A patch of protein where a helix lies beside β-strands poses a mixed chemical problem: a binder has to cover nonpolar side chains while accommodating the charges and backbone groups among them. Here the patch belonged to an EVE domain-containing protein from a Planctomycetota bacterium, and the binder was a nanobody. All structures were computed rather than measured, so read every binding effect as a prediction.

Target sequence: MAEKNHWLFKQEPESFGWKHLVADGSTWWDGVENALACKHLQAIRPHDLIFLYHTGKEKAVVGEMRALSGPAVPPKALAGSKPTVEVAPIRLLPRPVSLAEIKADPLLAGWDLVRLPRLSVLPVSPEQWNRIWELANSNG

Starting nanobody: DVQLVESGGGLVQPGGSLRLSCAASESSFIKYVMAWYRQGPGEQRELVAVILLEDHTEYADSVKGRFTISRDNAKNMVYLLMSNLRPEDTAVYYCNRGSKDPWGQGTQVTVSS

The predicted pose of the binder on its target:
């Protein structure tokens, strides 16, 4: 069976974060303008797993989402809107995993979250995915 | 559009229990995220409980430890088990898919001595 791909989405939590996603039930991940981030969005498939990273003062991976769709233009989107994906929340991590912890971790040093701080949609390798969960399940 | 029908409300004394049910007309809608909301007279509708993908749950602080959301995807049903009810739980209760669908009529829960 083909493996699910893994991704990370960044979002400022005061405008739209985990609480808003839960209240809405799902969302189309619109508003992404950066060309590389858009390229990553176009590679997402249904059932792929996605970390939600809260920017701003939180600077942490907080939760897990699932892609409900591959790339598509959202219903009711304006003409010419770029394709994106619909996501729904799975769960919060047992605890947030901070950017500071990530930068200090030798298994995560090469990850685009660290190397490309302005990139808001990025891939996560299976090793990186598993390491984030290991950190989340430990007492910091 | 999905039709959502709430039931199971009634009049109970403080400390009592009720089980609310939500029947969905289409199975595809209840296997994602489903939630219970409530609205008291003259108040805004507020989120009470949510069941997420893989049946992970989250609750408003005011109901943690007293309310339990669950679902039965085979029957297209979502439930809210309410225990240790308080007068401030008095409201019309609604289920919805995260506010994406039209609201139903809801089911009235009244907690009074």

Numbering runs sequentially along each chain, without an antibody scheme. Of the nanobody's three binding loops, CDR2 lay against target Val22 and the strand around Pro89, with CDR1 alongside and CDR3 near target Asp24. Each mutant was built on the working design, the best found up to that point.

The first mutation was Leu53→Gln in CDR2. The leucine rested against target Arg66, Ala88, Pro89 and Ile90, and shared a backbone hydrogen bond with Pro89. Against the working design, the mutant lost heavily on predicted affinity. Glutamine hydrogen-bonded to Arg66 and still touched Ile90, but gave up Ala88 and Pro89, and binder Leu52 and Glu54 also lost packing. A polar amide probably suited this largely nonpolar spot poorly.

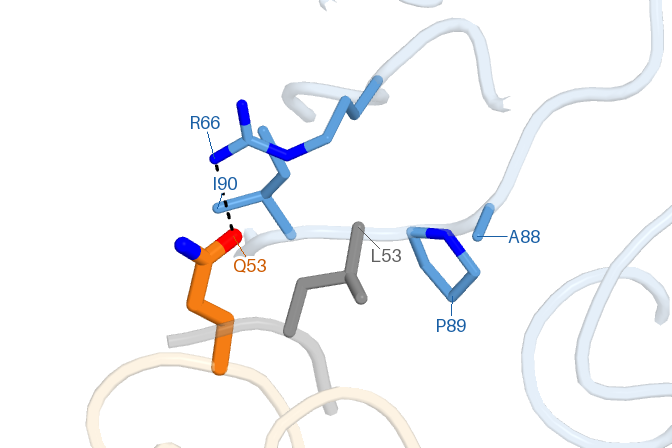
Leu53→Gln, with the old side chain gray, the new one orange, and target Arg66, Ala88, Pro89 and Ile90 blue. These views use one predicted model apiece and draw its polar contacts as dashes; only those that persist from model to model count as bonds in the text.

Leu52→Ala and Leu53→Ser changed that leucine and its neighbor, which covered target Val22, Pro89 and Ile90. In the models, the pair appeared to compromise binding severely. No reliable bound arrangement emerged. Shortening both side chains plausibly removed too much nonpolar surface.

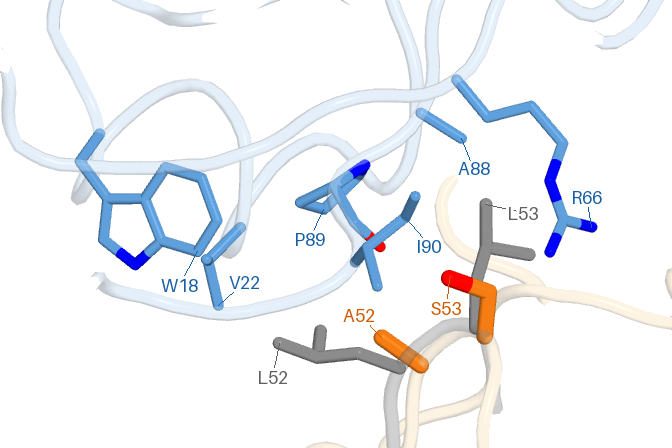
Leu52→Ala and Leu53→Ser laid onto the earlier pose, near target Val22, Pro89 and Ile90.

Leu53→Arg put a long, charged side chain in the leucine's place beside target Arg66. This shifted predicted binding very unfavorably. The complex could not be modeled with confidence, though repulsion between the arginines is a reasonable guess.

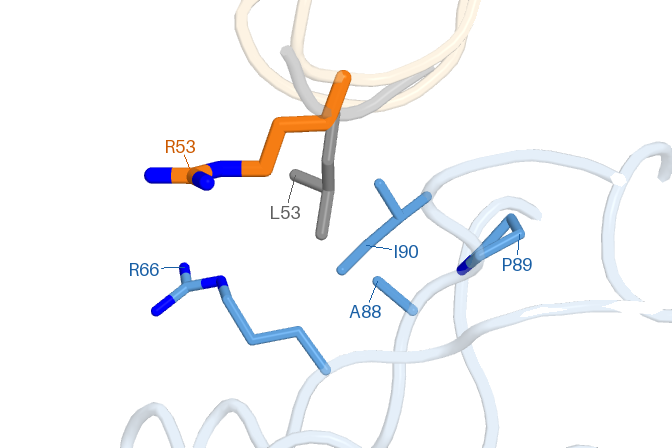
Leu53→Arg with target Arg66, Ala88, Pro89 and Ile90.

His56→Tyr came with Ser99→Arg. The histidine lay on target Ile90 and Arg91, while the serine grazed target Ala23. Together they produced no real shift in computed binding, and neither was kept. Tyrosine preserved the packing and added a hydrogen bond to Arg91, while the new arginine only brushed Ala23. An added hydrogen bond may merely replace one made to water.

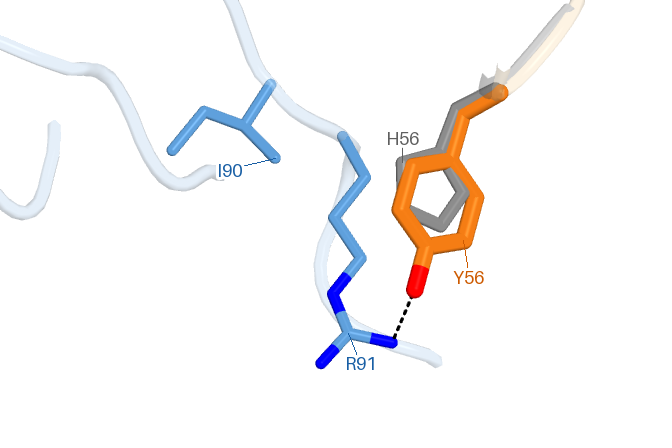
His56→Tyr with target Ile90 and Arg91.

Tyr32→Val and Glu54→Gln replaced residues that touched target Leu68 and Ile90, respectively. There was reason to expect much weaker binding from this mutant. Glutamine still reached Ile90, but valine made no lasting contact. The lost ring, the lost charge or both could have been responsible.

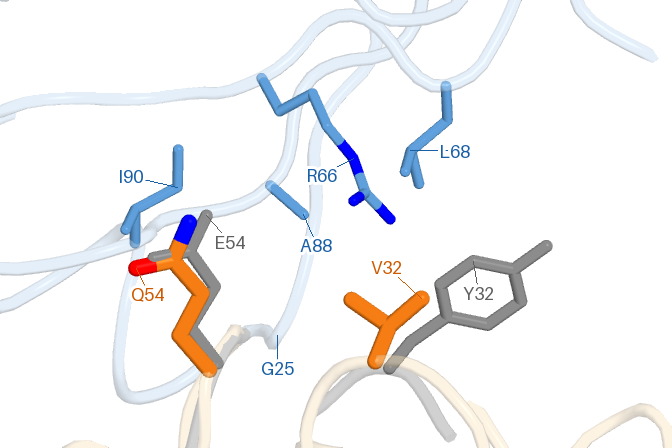
Tyr32→Val and Glu54→Gln near target Arg66, Leu68 and Ile90.

Glu58→Tyr replaced a hydrogen-bond partner of target Trp18. The mutant lost to the working design on predicted affinity. Tyrosine bonded to the backbone of target Leu92 instead, apparently a poor exchange for pairing a carboxylate with tryptophan.

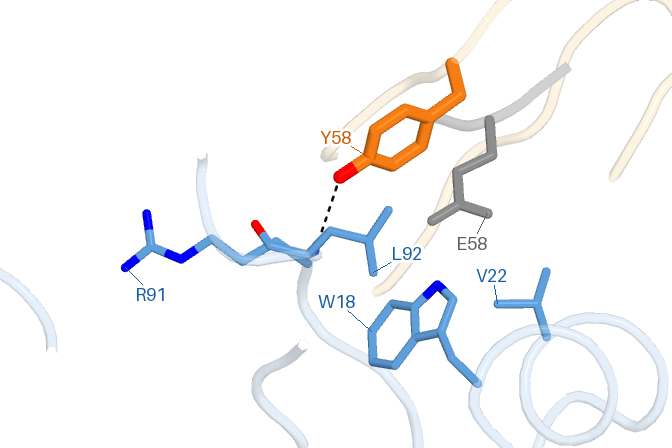
Glu58→Tyr with target Trp18, Val22, Arg91 and Leu92.

Lys31→Asp reversed the charge of a CDR1 residue that had no persistent target contact. It appeared to boost modeled binding, and the mutant became the working design. Aspartate had no steady partner in this model either, so contacts did not explain the gain. A better electrostatic match to target Arg66 is one possibility.

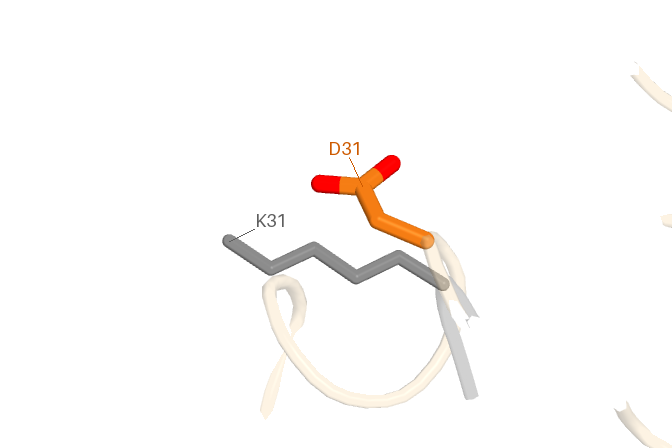
Lys31→Asp, with no target residue close enough to draw.

Thr57→Ile and Ser99→Thr altered a threonine with no stable target contact and a serine that skimmed target Ala23 and Asp24. Placed in the working design, they shifted predicted binding favorably, and both were carried forward. Isoleucine found no steady partner, whereas binder Thr99 made a backbone-to-backbone hydrogen bond with Asp24. These β-branched side chains may have favored a useful backbone shape, but neither mutation was tested alone.

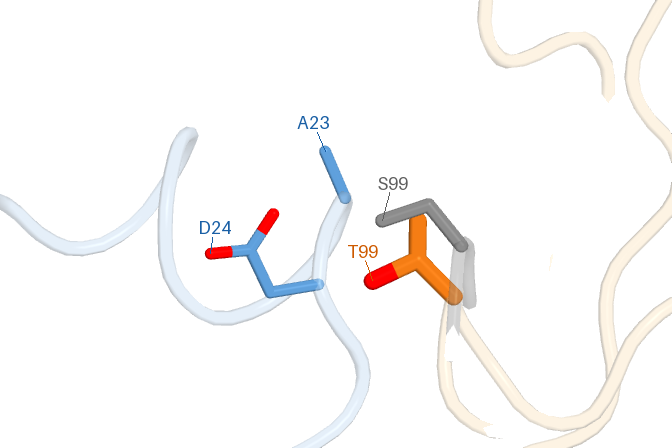
Ser99→Thr with target Ala23 and Asp24.

Ile30→Leu and Leu53→Ile exchanged two residues for their isomers. Binder Ile30 only brushed target Arg66, while Leu53 sat against the target strand at Pro89. The result was a steep decline in computed binding. Leu30 had no regular contact, and Ile53 kept the leucine's packing partners but lost its backbone hydrogen bond, a possible cause that this pair could not isolate.

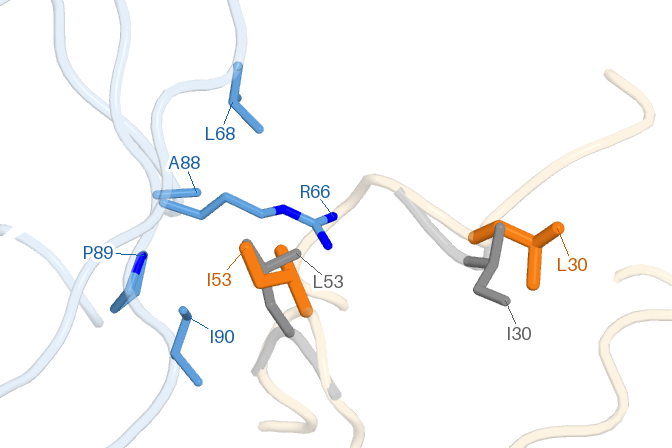
Ile30→Leu and Leu53→Ile near target Arg66, Pro89 and Ile90.

Met34→Ile, at a position without steady target contact, accompanied His56→Phe, over target Ile90 and Arg91. Binding was expected to be neither stronger nor weaker, so the working design stood. Isoleucine stayed out of the interface and phenylalanine packed as histidine had, suggesting that several kinds of ring could serve.

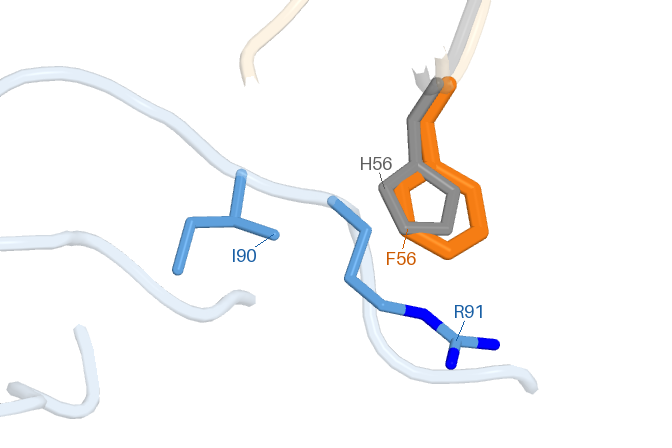
His56→Phe with target Ile90 and Arg91.

Glu58→Gln neutralized the partner of target Trp18 while preserving its shape. The mutant fell behind the working design on predicted affinity. Its hydrogen bond to Trp18 survived. Since glutamine and tyrosine both offered a hydrogen bond and both fell short, the negative charge probably mattered.

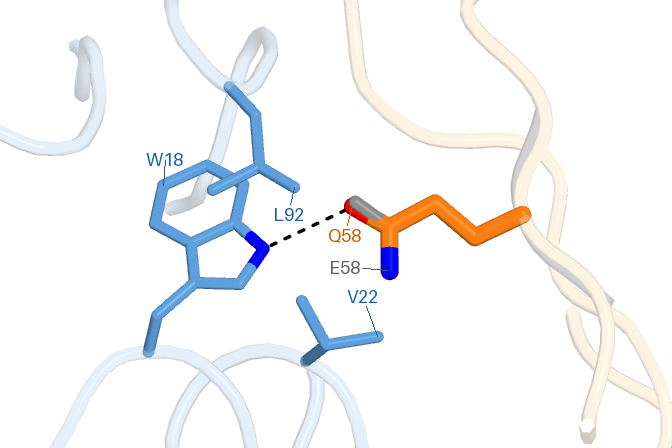
Glu58→Gln with target Trp18, Val22 and Leu92.

Leu53→Trp set a double ring where leucine met target Ala88, Pro89 and Ile90. It appeared to compromise predicted binding badly. The models settled on no dependable pose, perhaps because the ring was too bulky.

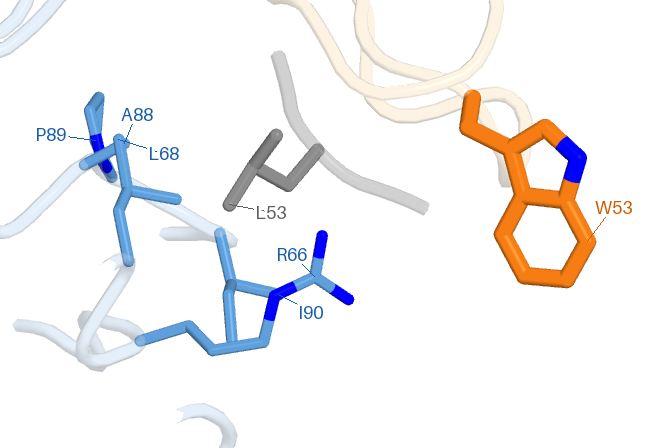
Leu53→Trp laid onto the earlier pose, near target Arg66, Ala88, Pro89 and Ile90.

Leu53→Phe offered the same target residues a smaller ring. Computed binding shifted sharply for the worse. Again there was no trustworthy pose, and nonpolar character seemed insufficient without leucine's shape.

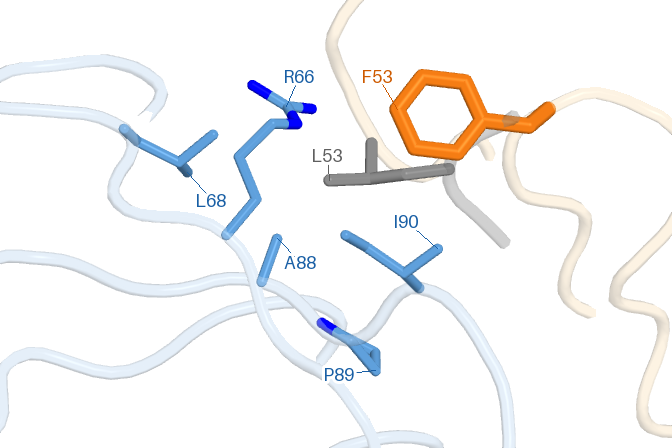
Leu53→Phe near target Arg66, Ala88, Pro89 and Ile90.

Thr99→Asp changed the residue whose backbone bonded to target Asp24. It brought no appreciable shift in predicted binding and was not kept. The bond persisted, so it did not require threonine. Binder Lys100 gained hydrogen bonds to the backbones of target Asp24 and Ser26, plus packing against Ser26. Placing two aspartates close together may have offset those gains.

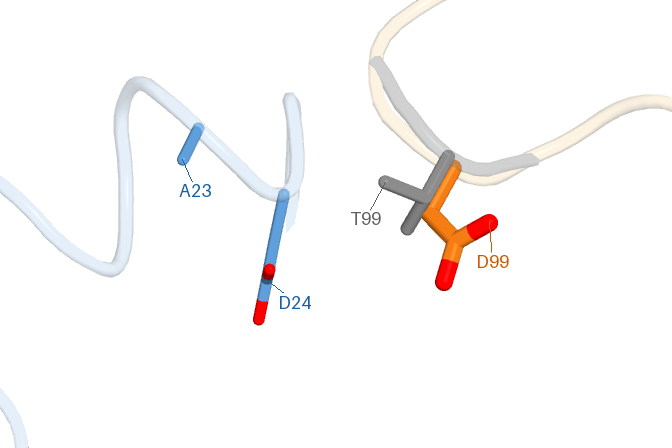
Thr99→Asp with target Ala23 and Asp24.

Ile30→Trp enlarged a residue in glancing contact with target Arg66. Expected binding was about as strong as before, and the isoleucine stayed. Tryptophan made no consistent contact, so its bulk probably lay outside the interface.

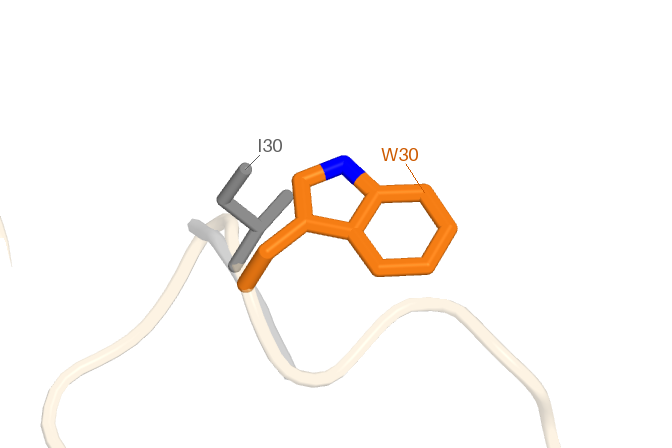
Ile30→Trp, with no target residue close enough to draw.

Leu53→Ile was then made alone, at the position packed against and hydrogen-bonded to target Pro89. Against the working design, it lost by a wide margin on predicted affinity. Packing with target Arg66, Ala88, Pro89 and Ile90 remained, but the backbone bond vanished again. This mutation was thus enough to explain the earlier pair's decline. Branching nearer the main chain may have pushed the two backbones out of alignment.

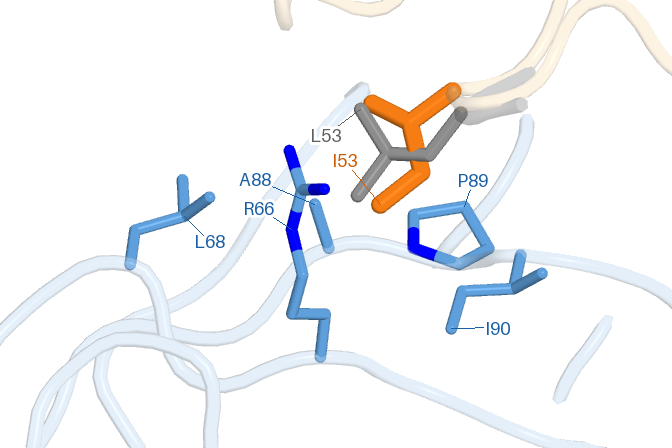
Leu53→Ile near target Arg66, Ala88, Pro89 and Ile90.

Gly98→Gln added a side chain where CDR3 lightly touched target Ala23, Asp24 and Gly25. It appeared neutral in the models and was not adopted. Glutamine lay against target Gly25 and Ser26, while binder Thr99 traded its backbone bond with Asp24 for packing. Gain and loss may have canceled.

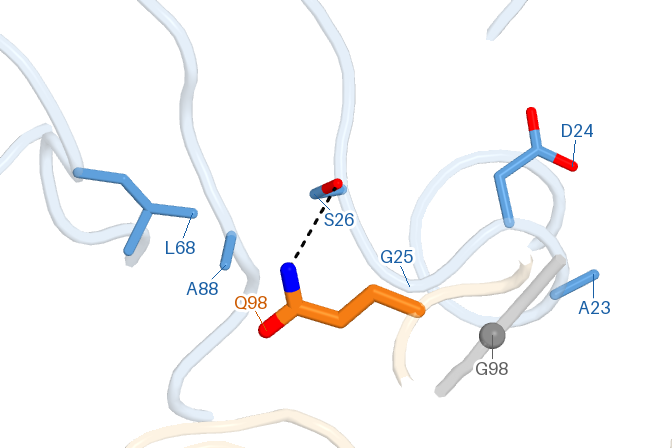
Gly98→Gln near target Ala23, Asp24, Gly25 and Ser26.

The best design overall carried Lys31→Asp, Thr57→Ile and Ser99→Thr, and was predicted to bind better than the starting nanobody.

Final sequence: DVQLVESGGGLVQPGGSLRLSCAASESSFIDYVMAWYRQGPGEQRELVAVILLEDHIEYADSVKGRFTISRDNAKNMVYLLMSNLRPEDTAVYYCNRGTKDPWGQGTQVTVSS

Its confidently modeled interface included salt bridges from binder Asp31 to target Arg66 and from binder Lys100 to target Glu86. The former supported an electrostatic reading of Lys31→Asp, although it had not been a steady contact when that mutation was introduced.

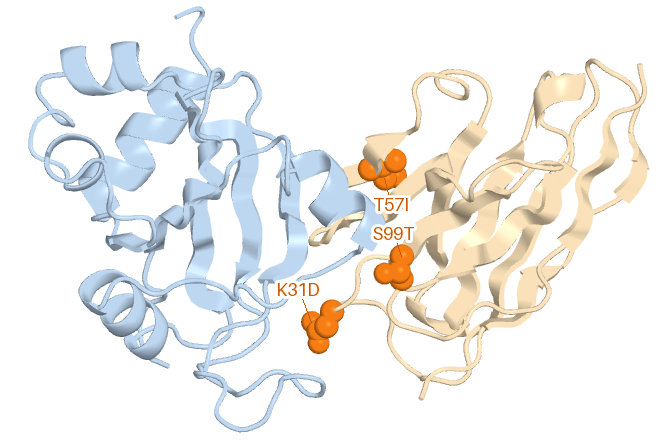
The final complex, with the target pale blue, the binder pale orange and the mutated side chains as orange spheres.

For this target, the predictions favored an interface centered on CDR2, above all a leucine at binder position 53, combining nonpolar packing with a backbone hydrogen bond to target Pro89. Around it, binder Val33, Val50 and Leu52 covered target Val22, Pro89 and Ile90. Position 56 accepted each aromatic ring tried, and position 58 preferred glutamate opposite target Trp18. At the edges, the models favored aspartate over lysine at binder position 31, and Ile57 together with Thr99, whose backbone met target Asp24.

They argued against every replacement tried for binder Leu53, even its isomer, against neutralizing Glu58, and against combining Tyr32→Val with Glu54→Gln. Mutants that added contacts around binder positions 56, 98 and 100 brought no predicted advantage.